# Designing a minibinder for a cell wall-binding repeat protein

The target was a cell wall-binding repeat-containing protein from Citroniella saccharovorans, possibly a single domain of it. Its site comprised an exposed strand edge and the helices and loops on either side.

Target sequence: MAGEDRFETAVKIAKEKFAGRESIFLANGHVFADALVISPVAGLLDMPILLTNADTAPKSLTEYIEEENIKAITAVGGQRMVSDKVLEELTK

Starting minibinder: SNLVVMQLGLDGEDDPYFRVERVRLGDTPIDVPLELDVDSGTVDAQIFLPDGTRISLRFRVPLEEEDEADRRLMFAVKAAQFIQRVLRFLARQ

The two are predicted to dock like this:
């Protein structure tokens, strides 16, 4: 558990606490403000929050989306926080 | 992939508090202009599908939050969630 990166940690939490969910939030993993803002809403809607780099989707995230058969993503934050390049990588 | 993606800018810099920056049906970007009225909870949306079909939606989102910032956030998210469900339904057809 210690030494795992934050992207893998978010995936572990999502798998453990949100099994079977088809919809997720996605926020920048380095500038954490958007994840914190959406967190109460995510709790009320029973949705996990996954994290990404601004310009590159982490491998753990792309594997999670595939493995859990995620159908919908709500990216929180602007293009500087979650770029179109990331969204393209996730939708290939 | 049948993944539906919506991106929300939450800072409210360009219009009254929310903007949809990207909507995707799988690897295909689509245009979904939204007009959000947080005071009434009314959403007007146009969905421009790749085959040229245009779908117009008008609906209300119930908002229970007392704090204005919380209400605006919940409004944007609930509107996006509803539109995503519509898009997922259309993608299954």
């Amino acid at each position: 558990m210690a030494g795992e990166d934050r992207f893998e940690t978010a995936v572990k939490i999502a798998k453990e606490k949100f099994a079977g969910r088809e919809s997720i939030f996605l926020a920048n993993g380095h500038v954490f403000a958007d994840a914190l803002v959406i967190s109460p809403v995510a709790g009320l809607l029973d949705m996990p929050i996954l994290l990404t780099n601004a310009d590159t989707a982490p491998k753990s995230l792309t594997e999670y989306i595939e493995e859990e058969n995620i159908k919908a993503i709500t990216a929180v934050g602007g293009q500087r926080m979650v770029s179109d390049k990331v969204l393209e990588e996730l939708t290939k | 992939s049948n993944l539906v993606v919506m991106q929300l800018g939450l800072d409210g810099e360009d219009d009254p508090y929310f903007r949809v920056e990207r909507v995707r049906l799988g690897d295909t970007p689509i245009d979904v202009p939204l007009e959000l009225d947080v005071d009434s909870g009314t959403v007007d949306a146009q969905i421009f599908l790749p085959d040229g079909t245009r779908i117009s939606l008008r609906f209300r989102v119930p908002l229970e939050e007392e704090d204005e910032a919380d209400r605006r956030l919940m409004f944007a998210v609930k509107a996006a969630q509803f539109i995503q469900r519509v898009l997922r339904f259309l993608a299954r057809q």

The binder's first strand paired with the target's Lys71 to Gly77, while its helix lay against the target's Phe25, Val37 and Val41. All structures and all effects on binding were computed, not measured. Every change was made in the binder and compared with the best design so far, initially the starting one.

## Design 1: leucine 8 to threonine, valine 77 to phenylalanine

Binder Leu8 had packed against target Thr74, and Val77 against target Phe25 and Val41. Predicted binding was much weaker. The phenylalanine reached additional residues, but threonine lost the Thr74 packing while keeping the strand pairing. Lost packing or crowding by the ring may have been responsible.

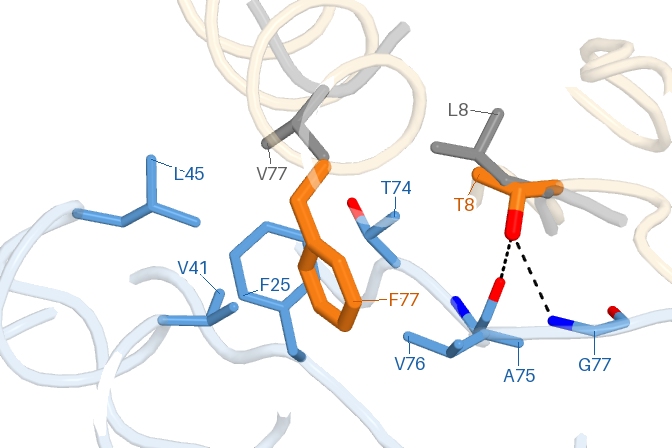
Leucine 8 to threonine and valine 77 to phenylalanine near target Phe25, Val41 and Thr74, with old side chains gray, new ones orange and target residues blue. The close-ups each come from a single predicted structure, whose polar contacts are dashed; only those that persist from model to model count as bonds in the text.

## Design 2: glutamine 7 to isoleucine, arginine 88 to alanine

Binder Gln7 had hydrogen-bonded to the target backbone at Gly77, Gly78 and Val82. Arg88 had formed a salt bridge with target Glu22 and rested on Lys71. Predicted binding became far weaker, and the complex could not be modelled reliably. Neither new side chain could supply those polar bonds.

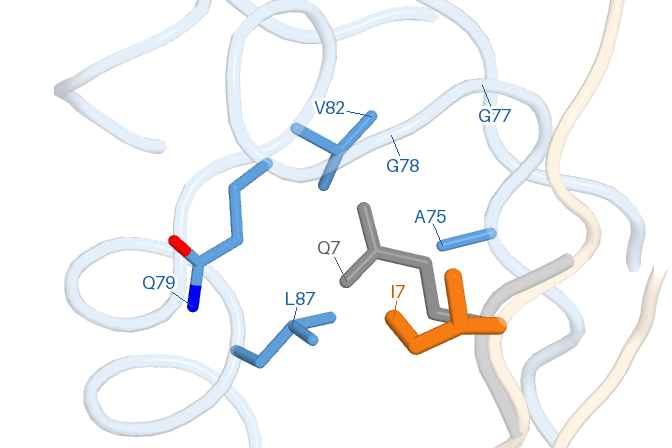
Glutamine 7 to isoleucine beside target Gly77, Gly78 and Val82.

## Design 3: glutamine 7 to isoleucine, arginine 88 to tyrosine

The same two binder residues, with their bonds to the target's loop backbone and Glu22, were replaced. Again predicted binding was far weaker, with no dependable placement. The shared isoleucine was a plausible cause, though never tested alone.

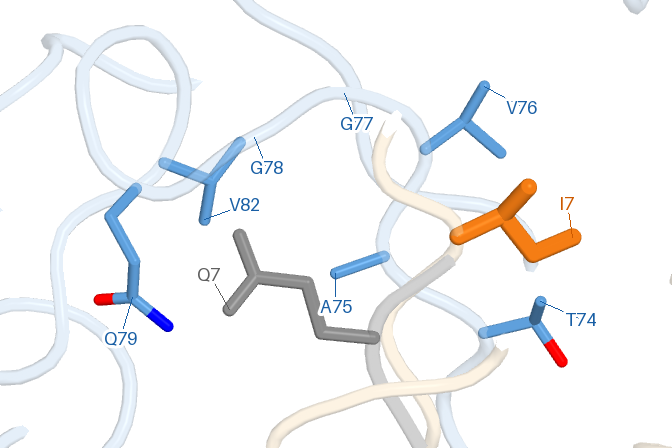
Glutamine 7 to isoleucine, overlaid on the earlier pose near target Gly77, Gly78 and Val82.

## Design 4: glutamate 21 to aspartate, glutamine 81 to glutamate, glutamine 84 to histidine

Binder Glu21 had bonded to the backbone of target Gln79, and both glutamines to target Thr74, with Gln84 also bonding to Ile73's backbone. Predicted binding weakened. All these hydrogen bonds disappeared, and the aspartate sat near target Asp84, probably adding repulsion.

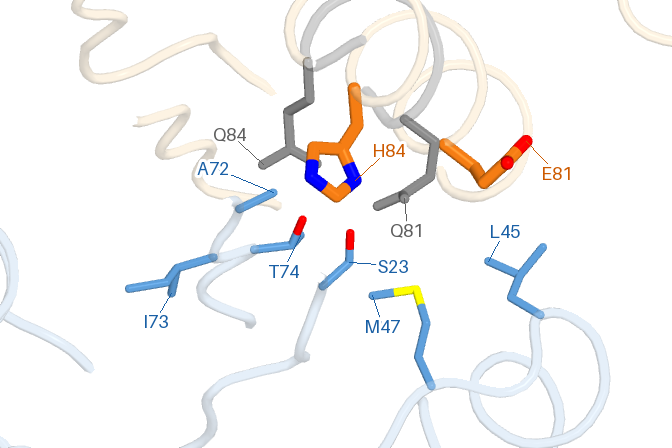
Glutamine 84 to histidine and glutamine 81 to glutamate around target Ala72, Ile73 and Thr74.

## Design 5: arginine 24 to glutamate, methionine 74 to glutamine, arginine 88 to valine

The binder's arginines had paired with target Asp84 and Glu22, and Met74 had touched target Val41. The result was much weaker predicted binding. Glutamine still met Val41, but both salt bridges vanished, and glutamate probably suited the acidic surface around target Asp84 and Glu88 poorly.

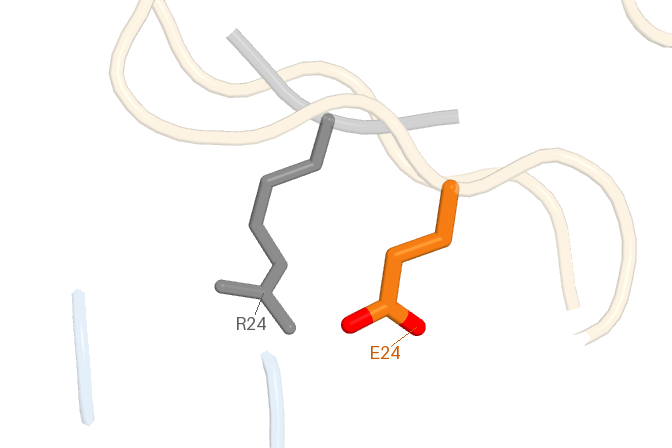
Arginine 24 to glutamate, with the old binder overlaid on the new pose and no target residue near enough to draw.

## Design 6: arginine 22 to histidine, aspartate 70 to leucine

Binder Arg22 had paired with target Asp84 and packed against Leu87; Asp70 had no lasting contact. Predicted binding was much stronger, and both changes were carried forward. Histidine hydrogen-bonded to target Gln79, leucine packed against target Leu44, and binder Met74 gained target Leu45. Wider nonpolar coverage plausibly helped, though neither change was isolated.

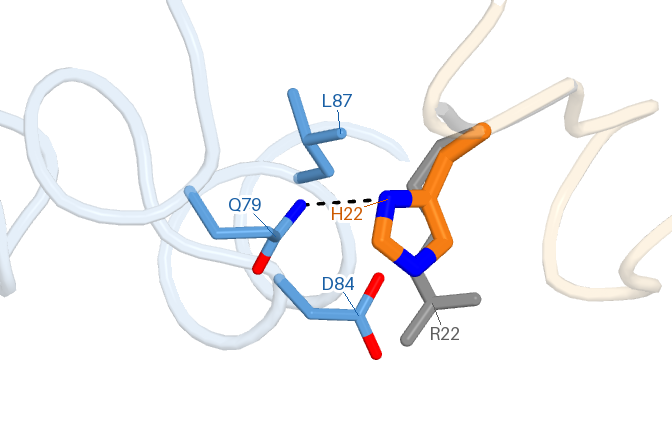
Arginine 22 to histidine among target Gln79, Asp84 and Leu87.

## Design 7: glutamate 65 to glutamine, methionine 74 to leucine, valine 77 to glutamate

Binder Glu65 had grazed target Leu44, Met74 had covered target Val41, Leu44 and Leu45, and Val77 had met target Phe25 and Val41. This set weakened predicted binding. The first two positions kept their contacts. The new glutamate bonded to target Thr74, but burying its charge among nonpolar residues was probably costly.

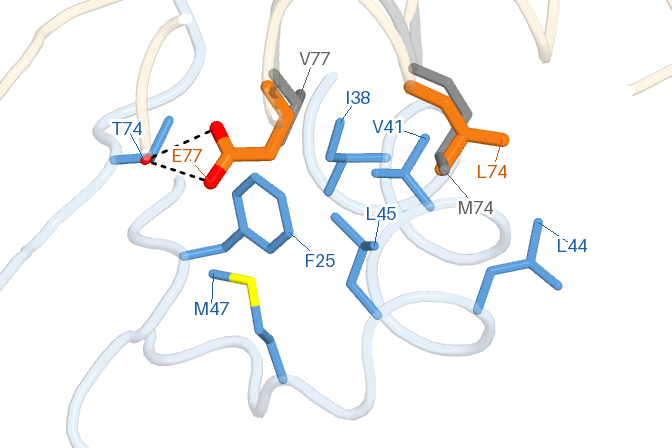
Valine 77 to glutamate and methionine 74 to leucine against target Phe25, Val41 and Leu45.

## Design 8: leucine 8 to isoleucine, arginine 24 to histidine, leucine 73 to arginine

Binder Leu8 had touched target Thr74, Arg24 had paired with target Asp84, and Leu73 had covered target Val37, Ile38 and Val41. Predicted binding was about the same, so the changes were not kept. Isoleucine preserved the packing and histidine hydrogen-bonded to Asp84, perhaps explaining the tolerance, although the new arginine retained only Val37.

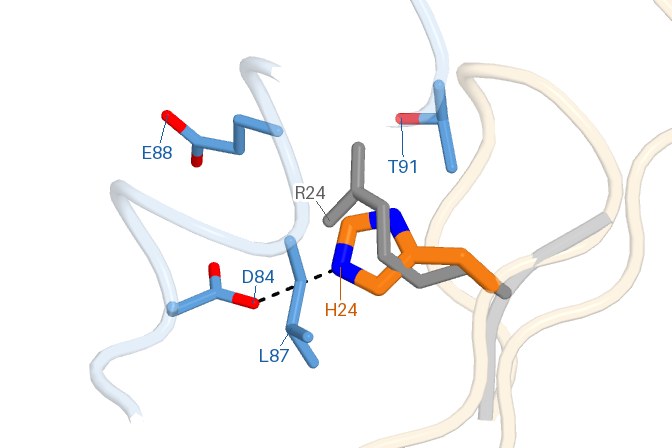
Arginine 24 to histidine near target Asp84, Leu87 and Thr91.

## Design 9: leucine 8 to asparagine, histidine 22 to serine, aspartate 27 to threonine

Binder Leu8 had rested on target Thr74, His22 had engaged target Gln79 and Asp84, and Asp27 had brushed target Thr91. Predicted binding weakened sharply. Threonine packed on Thr91, but serine made only marginal contacts and asparagine lost Thr74. As in design 1, a polar residue seemed a poor fit at binder position 8.

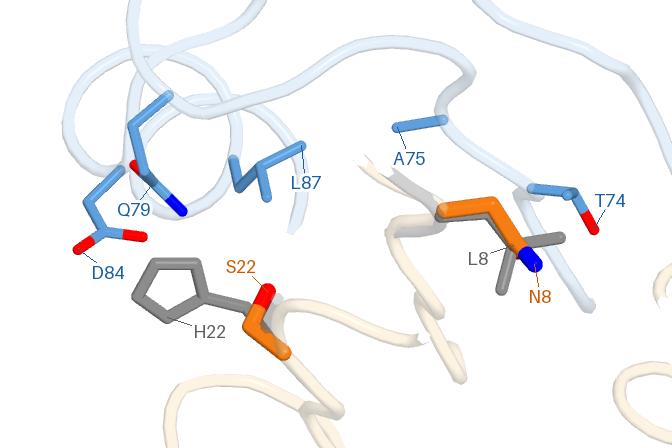
Leucine 8 to asparagine and histidine 22 to serine near target Thr74, Gln79 and Asp84.

## Design 10: valine 5 to lysine, leucine 70 to glutamine

Binder Val5 had packed against target Ile73 and Leu87, and Leu70 against target Leu44. Much weaker predicted binding followed. Lysine hydrogen-bonded to target Leu87's backbone and Thr91 but left Ile73, while glutamine lost Leu44. Polar groups probably suited these nonpolar patches poorly.

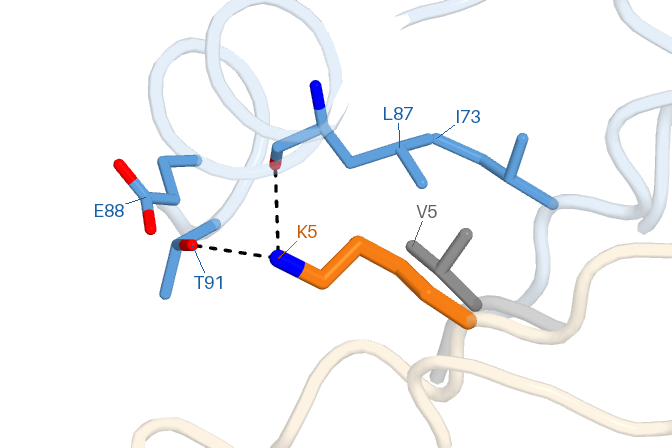
Valine 5 to lysine beside target Ile73, Leu87 and Thr91.

## Design 11: glutamine 7 to arginine, isoleucine 30 to valine, arginine 88 to alanine

Binder Gln7 had bonded to the target loop and packed on Ala75 and Leu87, Arg88 had engaged target Glu22 and Lys71, and Ile30 had no steady partner. Predicted binding was far weaker. The new arginine kept the backbone bonds but lost that packing, and it paired with target Asp84, possibly displacing binder Arg24. Alanine and valine made no stable contact.

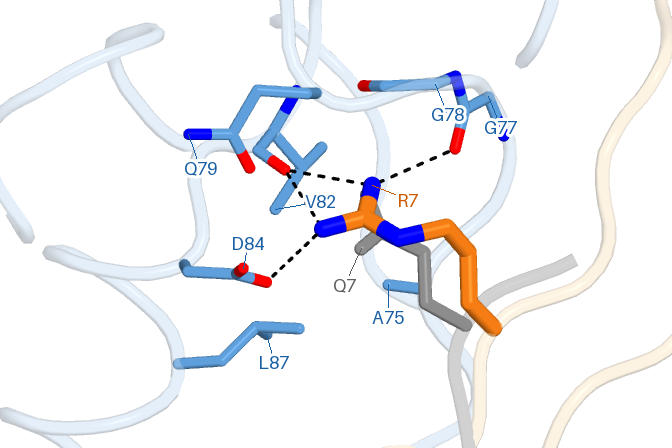
Glutamine 7 to arginine near target Gly78, Val82 and Asp84.

## Design 12: glycine 26 to proline, glutamine 81 to arginine

Binder Gly26 had made a backbone hydrogen bond to target Thr91; Gln81 now only skimmed target Ser23, Leu45 and Met47. The pair greatly weakened predicted binding. Arginine packed on Met47, but proline, which has no backbone NH, lost the bond and may have distorted the loop.

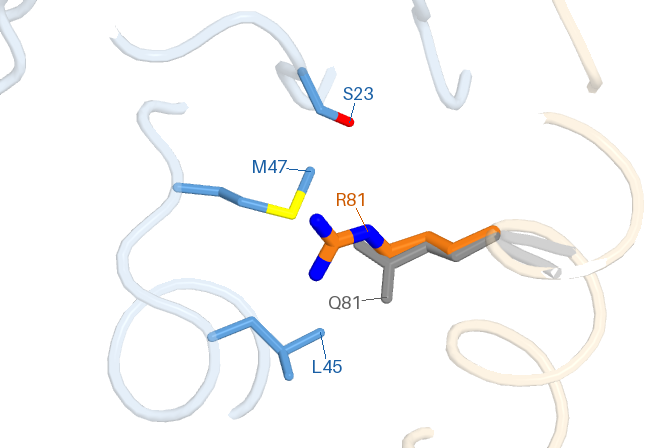
Glutamine 81 to arginine beside target Ser23, Leu45 and Met47.

## Design 13: methionine 6 to isoleucine, glycine 9 to arginine, phenylalanine 48 to arginine

Binder Met6 had paired through its backbone with target Ile73 and Ala75, Gly9 had grazed target Gly77 and Gly78, and Phe48 had no steady contact. Predicted binding grew stronger, and all three changes were kept. Isoleucine maintained the pairing, binder Arg9 packed on both glycines, and Arg48 stayed clear. Binder Phe18 also reached target Ile38 and Val76. The added packing, or isoleucine's preference for strands, may have helped.

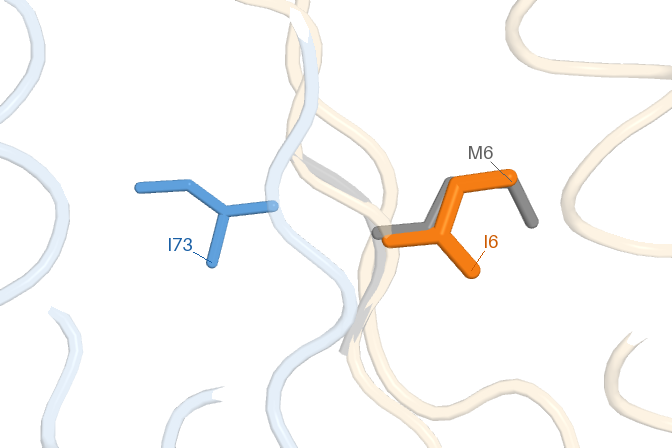
Methionine 6 to isoleucine next to target Ile73.

## Design 14: histidine 22 to glutamine, arginine 88 to tryptophan

Binder His22 now only brushed target Asp84 and Leu87, while Arg88 still engaged target Glu22 and Lys71. Predicted binding barely moved, and neither change was kept. Glutamine hydrogen-bonded to Asp84 and tryptophan retained the Lys71 packing, suggesting the Glu22 salt bridge was dispensable here.

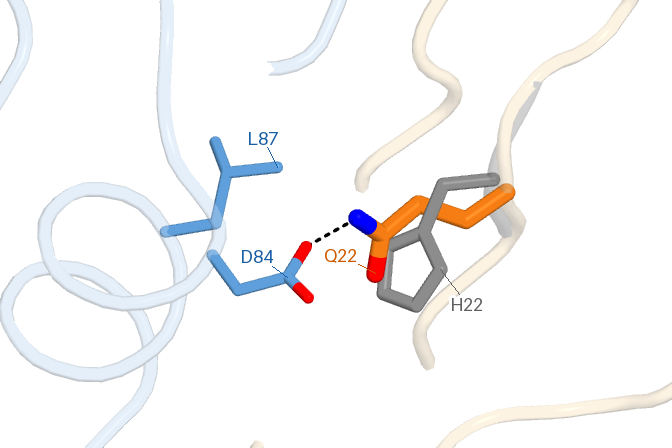
Histidine 22 to glutamine near target Asp84 and Leu87.

## Design 15: glutamine 7 to asparagine, glutamate 65 to leucine, alanine 80 to valine

Binder Gln7 had bonded to the target loop, Glu65 had skimmed target Leu44, and Ala80 had no lasting partner. Predicted binding held level, and the changes were dropped. Asparagine kept the Ala75 packing and backbone bonds to target Gly78 and Val82, so a shorter amide apparently sufficed. The other replacements made little or no contact.

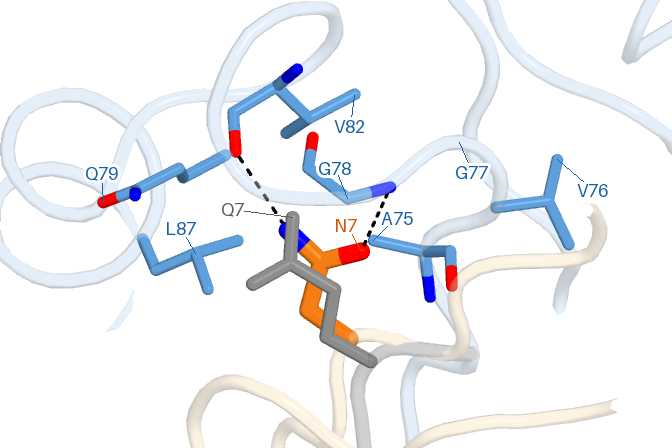
Glutamine 7 to asparagine beside target Ala75, Gly78 and Val82.

## Design 16: arginine 9 to histidine, glutamine 81 to leucine, arginine 88 to alanine

Binder Arg9 had covered target Gly77 and Gly78, Gln81 had grazed target Met47 and its neighbors, and Arg88 had met target Glu22 and Lys71. Predicted binding came out weaker. Histidine retained both glycines and leucine packed on Met47, but alanine lost both partners. Given tryptophan's tolerance, the missing Lys71 packing was a possible cause.

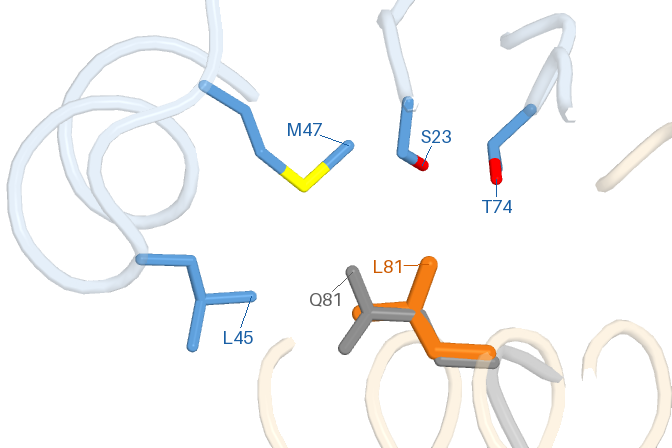
Glutamine 81 to leucine near target Leu45, Met47 and Thr74.

## Design 17: valine 5 to alanine, glutamine 46 to aspartate

Binder Val5 had packed on target Ile73 and Leu87; Gln46 had no steady contact. Predicted binding was essentially unchanged, and neither change was kept. Alanine touched those residues only lightly, and aspartate stayed clear. Compared with design 10, this hinted that a smaller side chain was easier to accommodate than a charged one.

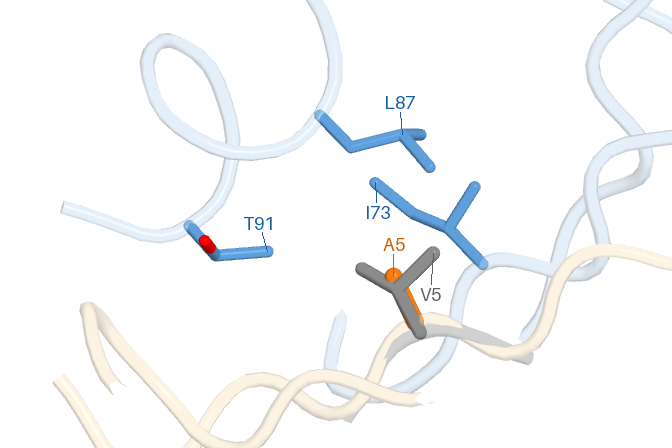
Valine 5 to alanine near target Ile73, Leu87 and Thr91.

## The final design and what the predictions favored

Design 13 was best overall, with a confidently modelled interface and much stronger predicted binding than the start. It carried Ile6, Arg9, His22, Arg48 and Leu70.

Final sequence: SNLVVIQLRLDGEDDPYFRVEHVRLGDTPIDVPLELDVDSGTVDAQIRLPDGTRISLRFRVPLEEEDEALRRLMFAVKAAQFIQRVLRFLARQ

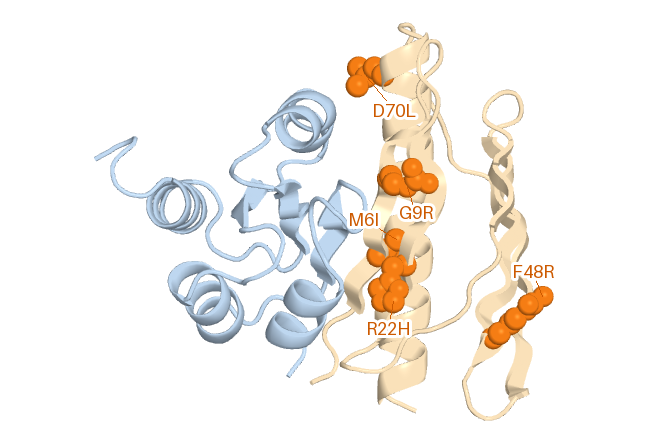
The final complex, with the target pale blue, the binder pale orange and changed side chains as orange spheres.

Because changes always came in groups, preferences at single positions remained inferences. The predictions favored pairing binder positions 4, 6 and 8 with the target's strand edge. Along that binder strand, they favored a small nonpolar residue at 5, an amide at 7 to bond with the target's loop backbone, and leucine or isoleucine at 8.

On the binder helix, they favored nonpolar side chains at 70, 74 and 77 over target Phe25, Val41, Leu44 and Leu45. They also favored glutamine at 84 for target Thr74, and arginine or tryptophan at 88 to cover target Lys71. Near target Asp84, hydrogen-bond donors suited binder positions 22 and 24.

Weaker predicted binding accompanied isoleucine or arginine at binder position 7, polar residues at 8, lysine at 5, glutamate at 24, proline at 26, phenylalanine or glutamate at 77, small residues at 88, and every replacement of Gln81.